Interviewer: The target is a plectin/eS10 N-terminal domain-containing protein from Tubulinosematidae.

Target sequence: MRRIKTEHILLMKKHLAEKNGIVVEDIVKGNHPVLNIPNLDVMCFCKSLEGKGMAKKTHVWKHSFYTLTKEGIIKLREELSYDVVLSVNLEQTANLNEETAIIN

Starting minibinder: SDDDSEVKAMKKLIKILKEMIDPGSIDFAREVLKIVKKTAAKAAKKSGPKAKELKKLGNELEKLVEKIEEAAKS

This is the structural model for those sequences.
Amino acid sequence: MRRIKTEHILLMKKHLAEKNGIVVEDIVKGNHPVLNIPNLDVMCFCKSLEGKGMAKKTHVWKHSFYTLTKEGIIKLREELSYDVVLSVNLEQTANLNEETAIIN
Amino acid sequence: SDDDSEVKAMKKLIKILKEMIDPGSIDFAREVLKIVKKTAAKAAKKSGPKAKELKKLGNELEKLVEKIEEAAKS
Repeated sequence: MRRIKTEHILLMKKHLAEKNGIVVEDIVKGNHPVLNIPNLDVMCFCKSLEGKGMAKKTHVWKHSFYTLTKEGIIKLREELSYDVVLSVNLEQTANLNEETAIIN
Repeated sequence: SDDDSEVKAMKKLIKILKEMIDPGSIDFAREVLKIVKKTAAKAAKKSGPKAKELKKLGNELEKLVEKIEEAAKS
């Protein structure tokens, strides 16, 4: 249950899809300077991508440089497109439910 | 050792960036260069063949980023 927040996953996917890579400092404490997401969450997400063959890790100077593979770029963009569409649909449905409650 | 690891990692990063040359990779390349410049400044205060090679590779990376930026302008 204590998993990376869905909004943080979306932010990391957008970052990777746009830039094809991400750099994270090897400090468990603190947040990623661009995404403002805990470094641990960024590392965990990227480690998952590496395990799926979607990213490669280069570690040097207390930094982990994750770069997407060609397969990773394709899959991540597909995942991101689906996640964005699903999020908009759920938000629209929630607004309709609120509107109905107000009528009552 | 750490010096061998640094040179190997730098060569790997340069190879990766050369293979990824597209508009999206420029932001990532700039971030890599920023970190490398900070690290290379520390290495430049050392002497020896590894420090010299790290400085050479840092210059190569900087030229690569400049090429990508120039191509994006045109």

Designer: Every structure and outcome here comes from a computational prediction, with no binding measured.

Interviewer: What happens with Phe28Ala and Glu31Gln, in the binder's second helix?

Designer: Phe28 lies against the target's Gly21, Ile22, Val23 and Thr67, and Glu31 also touches that valine. Predicted affinity decreases sharply, and the binder has no reliable placement. Losing a large ring from the target's strands is the likelier cause, though the two mutations aren't separated.

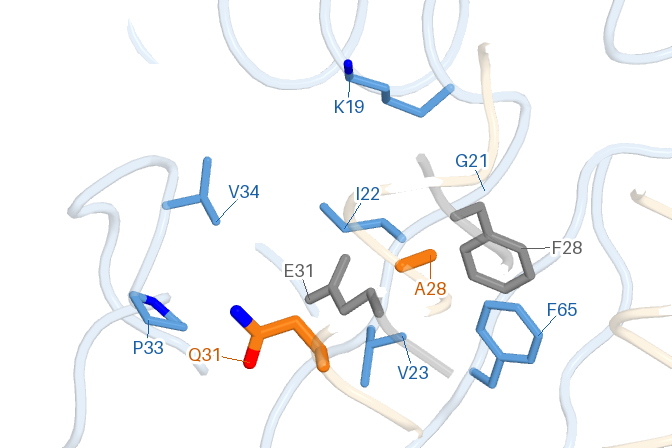
Phe28Ala and Glu31Gln near target Gly21, Ile22 and Val23, with old side chains gray, new ones orange and target residues blue. The close-ups each come from a single predicted structure, whose polar contacts are dashed; the text follows the consensus of the predictions, so the two can differ.

Interviewer: How about Lys12His, Glu31Leu and Val36Ile?

Designer: Lys12, in the first helix, hydrogen-bonds to the backbone of target Lys57 and rests on Thr58. Glu31 meets target Val23, and Val36 meets target Trp61. This is a much poorer predicted binder, with no trustworthy pose to show which mutation is responsible.

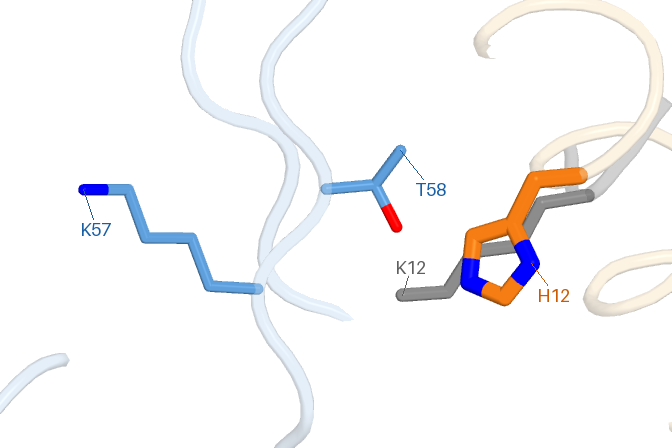
Lys12His beside target Lys57 and Thr58.

Interviewer: And Glu6Leu, Leu13Trp and Ile16Gln, along the first helix?

Designer: Glu6 touches the target's Val60 and Trp61, hydrogen-bonding to the latter. Leu13 sits on target Thr58 and Phe65, and Ile16 on Thr67. The design badly underperforms in silico, and its docking is uncertain. Tryptophan may be too bulky for leucine's place, but a hydrogen bond is also removed.

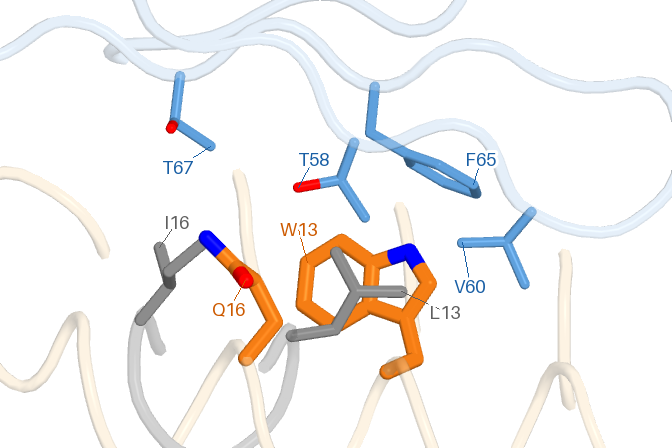
Leu13Trp and Ile16Gln facing target Thr58, Val60, Phe65 and Thr67.

Interviewer: What does Ile16Thr do alone?

Designer: Ile16 leans on target Thr67. Predicted affinity holds about level, so the starting design remains the baseline. Threonine keeps the contact, suggesting this spot accepts a smaller, more polar residue. Elsewhere, binder Asp22 gains a salt bridge with target Arg77.

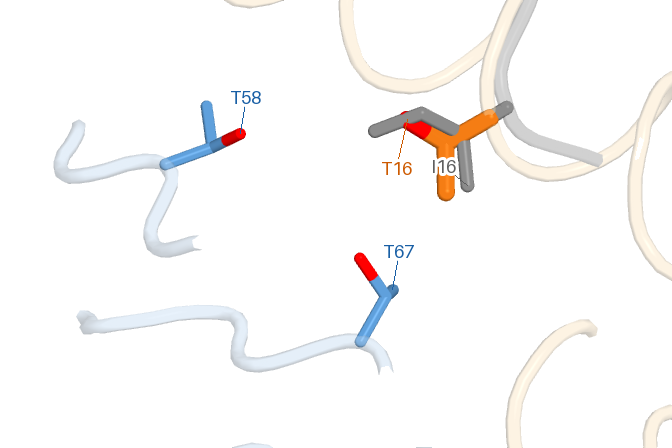
Ile16Thr near target Thr58 and Thr67.

Interviewer: Take Gly24Tyr, Asp27Tyr and Thr39Val.

Designer: Gly24, in the loop between the first two helices, grazes the target's Glu18, Lys19 and Asn20. In the second helix, Asp27 contacts target Lys19 and Thr39 contacts Trp61. The combination is expected to hurt greatly, and no convincing complex emerges. Two added rings might crowd the region around the loop.

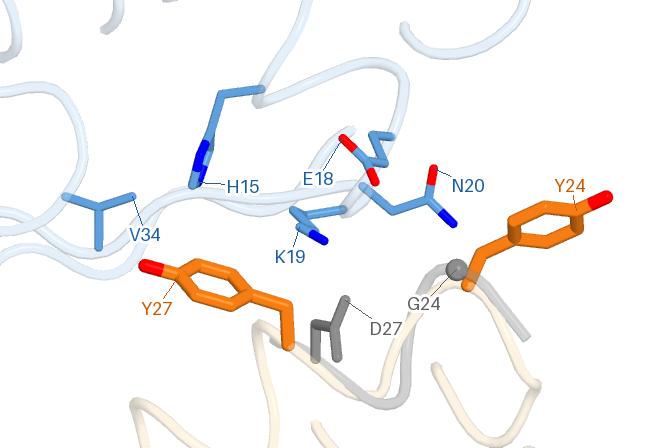
Asp27Tyr and Gly24Tyr near target Glu18, Lys19 and Asn20.

Interviewer: What about reversing a charge with Lys12Asp?

Designer: Lys12 has that hydrogen bond to the target's Lys57 backbone and touches Thr58. The design performs much like the baseline in silico and isn't kept. Aspartate makes no lasting contact, so the lysine's interactions appear dispensable here.

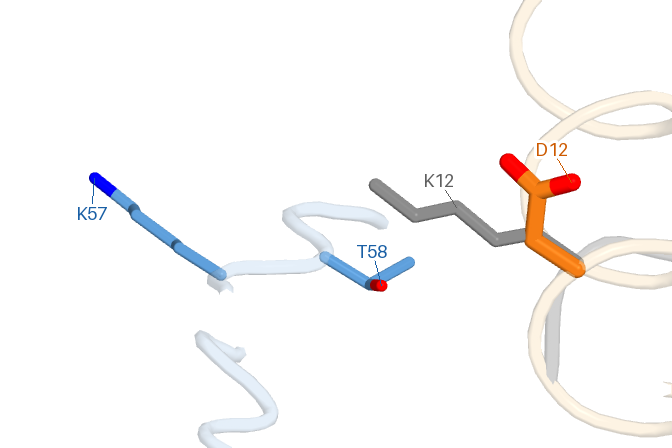
Lys12Asp with target Lys57 and Thr58.

Interviewer: How do Glu6Asp, Ile16Met and Thr39Lys fare?

Designer: Glu6 and Thr39 both contact target Trp61, Glu6 also touches Val60, and Ile16 meets Thr67. Predicted affinity increases, making this the new baseline. Asp6 keeps the hydrogen bond to Trp61, Lys39 lies against that ring, and Met16 reaches target Phe65 as well as Thr67. The binder's Ala9 picks up Trp61, while its Lys12 and Leu13 move from Thr58 toward Val60, breaking the bond to Lys57. Methionine's flexible reach may contribute, but the credit is shared.

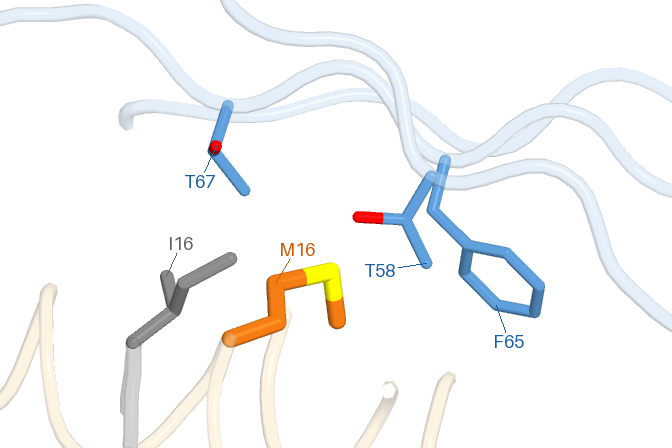
Ile16Met among target Thr58, Phe65 and Thr67.

Interviewer: What follows from Pro23Val, Gly24Leu and Glu70Ala?

Designer: Pro23, ending the first helix, and Glu70, in the third, have no stable target contacts, and Gly24 only skims the surface. Predicted affinity is essentially unchanged, so the baseline stands. Binder Val23 touches target Ile73 and makes a backbone hydrogen bond to Asn20, which Leu24 also contacts. Binder Ser25 forms a backbone bond with target Lys19, and Ala70 stays out of contact. Why the additions bring no gain is unclear.

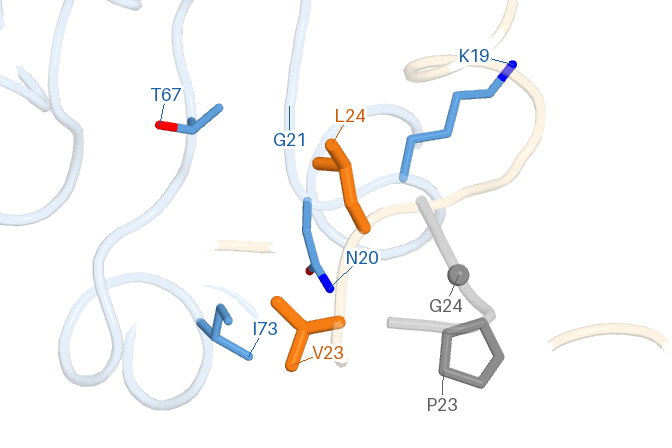
Gly24Leu and Pro23Val near target Lys19, Asn20 and Ile73, with the old binder laid onto the new pose.

Interviewer: And Asp22Glu?

Designer: Asp22, late in the first helix, now just brushes target Asn20. The mutation is expected to make little difference and is left behind. Glutamate reaches target Ile73, but a charged side chain probably gains little from a hydrophobic neighbor.

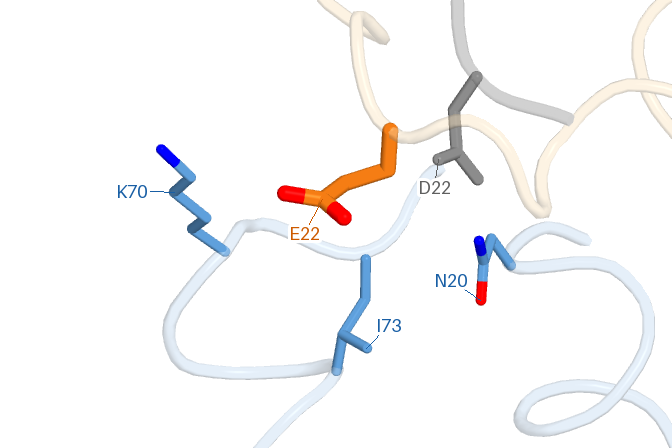
Asp22Glu near target Asn20, Lys70 and Ile73.

Interviewer: What about Leu13Ile, Val32Leu and Lys39Met?

Designer: Leu13 covers the target's Val60, Trp61 and Phe65. Val32 sits on Phe65 from the second helix, and Lys39 on Trp61. The result is a far poorer predicted binder. All three replacements keep the same partners, so the contacts don't explain it. Shape may matter, since isoleucine branches closer to the backbone than leucine, and leucine is larger than valine.

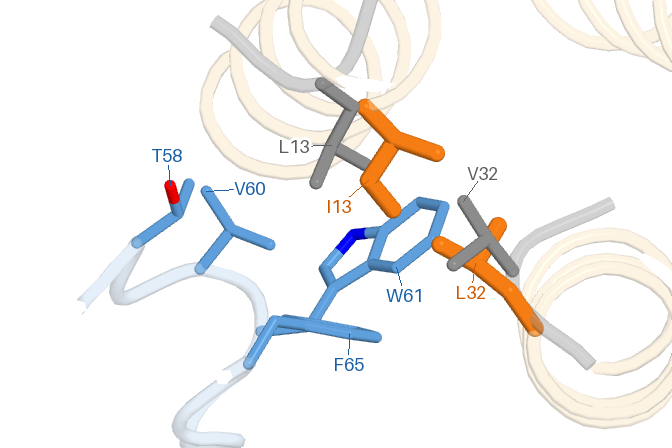
Leu13Ile and Val32Leu against target Val60, Trp61 and Phe65.

Interviewer: How does the pair Asp6Arg and Ala40Val do?

Designer: Asp6 hydrogen-bonds to target Trp61, while Ala40, in the second helix, makes no persistent contact. This design outperforms the baseline in silico and replaces it. Arg6 lies along the target's Val60 and Trp61, and Val40 also reaches Trp61. Binder Leu13 and Met16 touch target Thr58, and Lys12 regains its bond to Lys57, though some first-helix contacts with Val60 and Trp61 go. Covering the tryptophan's broad ring plausibly helps, through either mutation or both.

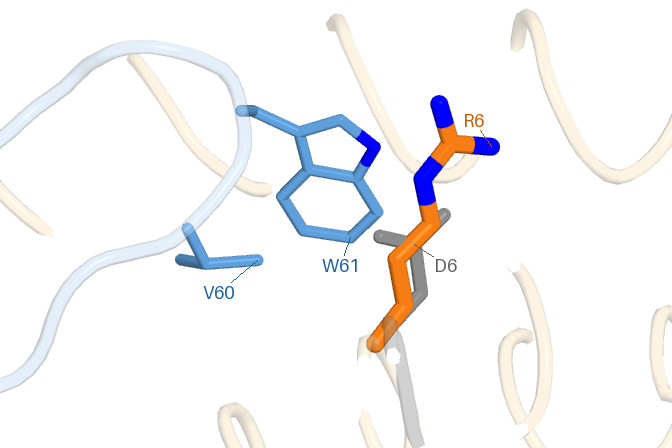
Asp6Arg beside target Val60 and Trp61, with the old binder laid onto the new pose.

Interviewer: What does Pro23Val do by itself?

Designer: Pro23 still has no regular partner on the target. The mutation is expected to help and joins the baseline. Valine settles against the target's Lys70 and Ile73, and the pose shifts: binder Lys12 bonds to the backbone of target His59, while Arg6 leaves Val60 and Trp61. The added nonpolar contact is a likely reason. The earlier design containing this valine had different accompanying mutations and a different baseline, so its benefit seems to depend on context.

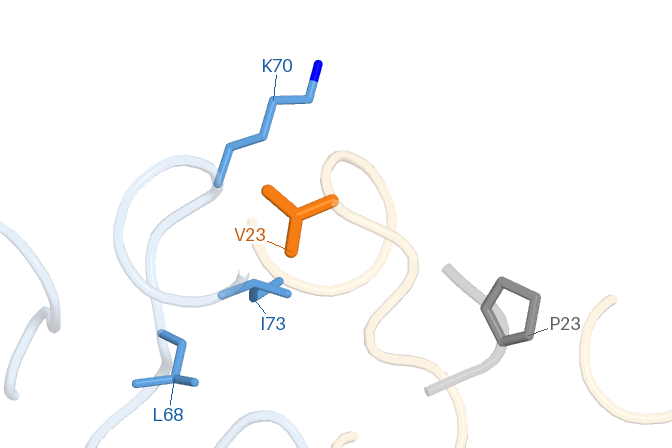
Pro23Val near target Leu68, Lys70 and Ile73, with the old binder laid onto the new pose.

Interviewer: And Glu19Val?

Designer: Glu19, in the first helix, forms a salt bridge with target Lys56. Predicted affinity hardly moves, and glutamate stays. Valine only grazes the target's Lys56 and Thr67, and binder Met16 loses Thr67. The bridge may be worth little because water competes for both charges.

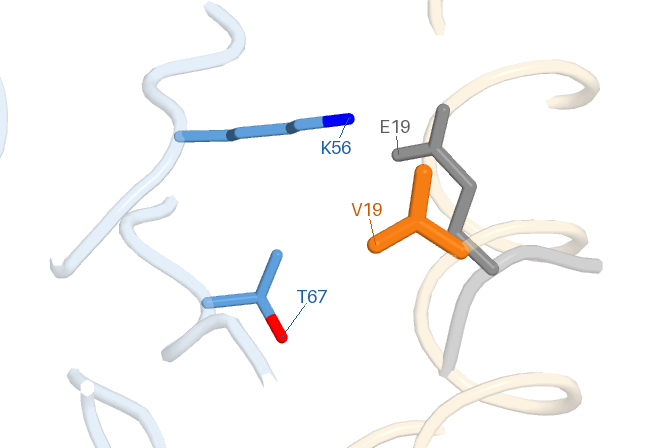
Glu19Val by target Lys56 and Thr67.

Interviewer: What happens with Leu13Glu?

Designer: Leu13 rests on the target's Val60 and Trp61. Predicted affinity decreases steeply, leaving no dependable binding mode. This mutation stands alone, so the loss belongs to position 13, probably because it puts a charge against a nonpolar patch.

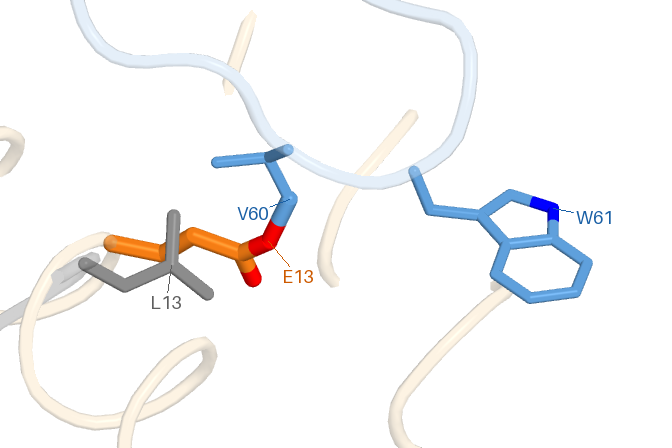
Leu13Glu facing target Val60 and Trp61.

Interviewer: And Leu13Lys with Phe28Asp and Val32Glu?

Designer: Leu13 has those same partners, Phe28 spans the target's Gly21, Ile22, Val23 and Thr67, and Val32 meets Phe65. The design underperforms severely in silico and cannot be placed with confidence. Three hydrophobic residues become charged, and burying any of them would likely be costly.

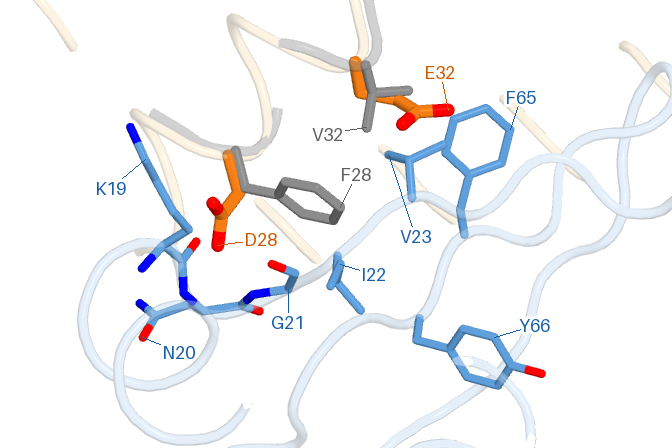
Phe28Asp and Val32Glu near target Ile22, Val23 and Phe65, with the variant laid onto the earlier design's pose.

Interviewer: How about Met10Leu, Phe28Thr and Ile35Trp?

Designer: Met10, in the first helix, lightly touches target Trp61. Phe28 occupies its strand patch, and Ile35, in the second helix, contacts the target's Val23, His63 and Phe65. These are expected to hurt considerably, and the pose is unresolved. Threonine may leave a gap where the ring was, while tryptophan may overfill isoleucine's site.

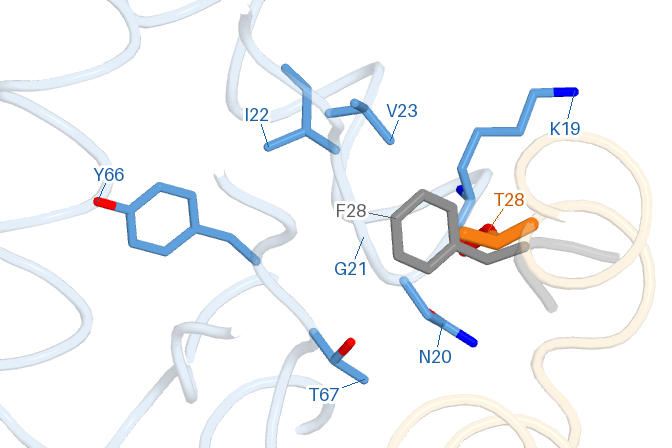
Phe28Thr over target Gly21, Ile22, Val23 and Thr67.

Interviewer: What comes of Ser25Ala, Val32Ala and Glu62Lys?

Designer: Ser25, in the loop, hydrogen-bonds to target Asn20. Val32 sits on target Phe65, and Glu62, in the third helix, has no steady contact. This is a better predicted binder and becomes the baseline. Ala25 just skims the target's Lys19 and Asn20, Ala32 still meets Phe65, and Lys62 gains no partner. Binder Phe28 now reaches Phe65, though it and Met16 lose Thr67. Binder Asp22 forms a salt bridge with target Lys70, and binder Val23 a backbone hydrogen bond with Asn20. Smaller side chains may let the binder settle closer, but no mutation is isolated.

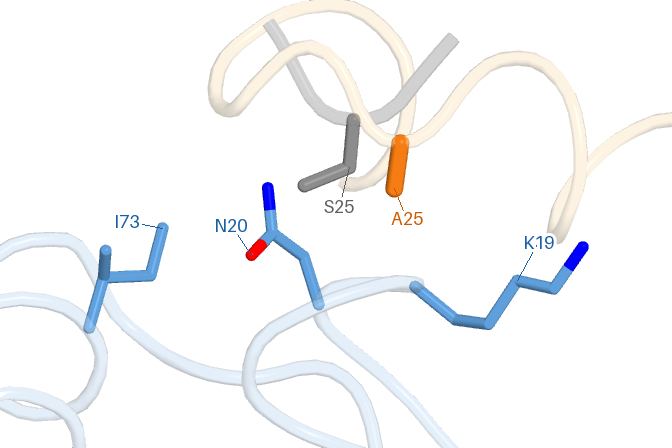
Ser25Ala near target Lys19, Asn20 and Ile73.

Interviewer: And Val23Ser, Gly24Pro and Ala32Asn?

Designer: Binder Val23 holds the target's Asn20 and Ile73, Gly24 brushes Asn20, and Ala32 faces Phe65. Predicted affinity decreases greatly, with no credible docking. Serine gives up nonpolar surface, proline restricts the loop, and asparagine puts a polar group against a ring. Any of these could be responsible.

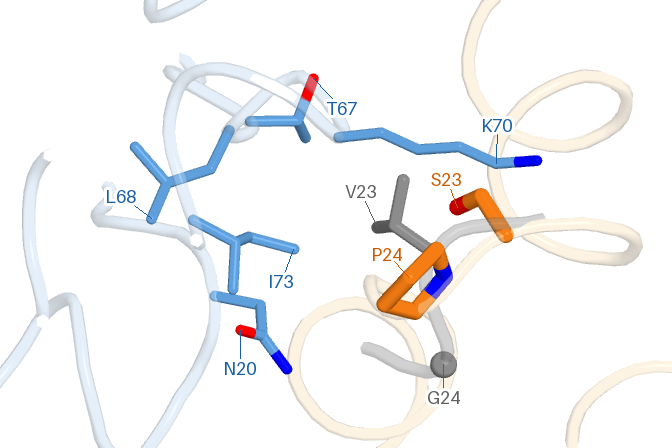
Val23Ser and Gly24Pro near target Asn20, Lys70 and Ile73.

Interviewer: Which design is best overall?

Designer: The standing baseline, a far better predicted binder than the start, with a confidently modelled interface. It carries Glu6Arg, Ile16Met, Pro23Val, Ser25Ala, Val32Ala, Thr39Lys, Ala40Val and Glu62Lys.

Final sequence: SDDDSRVKAMKKLIKMLKEMIDVGAIDFAREALKIVKKKVAKAAKKSGPKAKELKKLGNELKKLVEKIEEAAKS

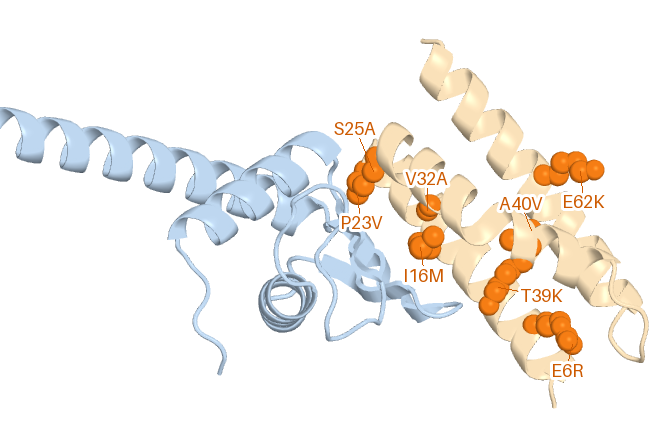
The whole final complex, with the target pale blue, the binder pale orange and side chains that differ from the start as orange spheres.

Interviewer: So what does this target want from a binder?

Designer: The predictions favor close nonpolar packing from two helices. The target's Trp61 is surrounded by binder Ala9, Leu13, Val36, Val40 and Lys39, whose long chain can lie against a ring. Target Phe65 takes binder Met16, Phe28, Ala32, Ile35 and Val36, with Phe28 extending across the target's strand from Gly21 to Val23. At the end of the first helix, a valine at binder position 23 adds contact with target Ile73.

Leucine at binder position 13 and an aromatic ring at 28 look worth keeping, along with a flexible hydrophobic residue at 16 and a small nonpolar one at 32. The evidence at 16, 28 and 32 comes largely from combined mutations. The binder's polar contacts at 12 and 19 appear more negotiable, since each can be removed with little predicted change.

The predictions argue against charge on the hydrophobic face, most directly at position 13. More tentatively, they disfavor shrinking Phe28, forcing tryptophan into positions 13 or 35, and putting tyrosine or proline at 24. Fit seems to matter beyond hydrophobicity, since even conservative swaps that keep their partners can together lower predicted affinity sharply.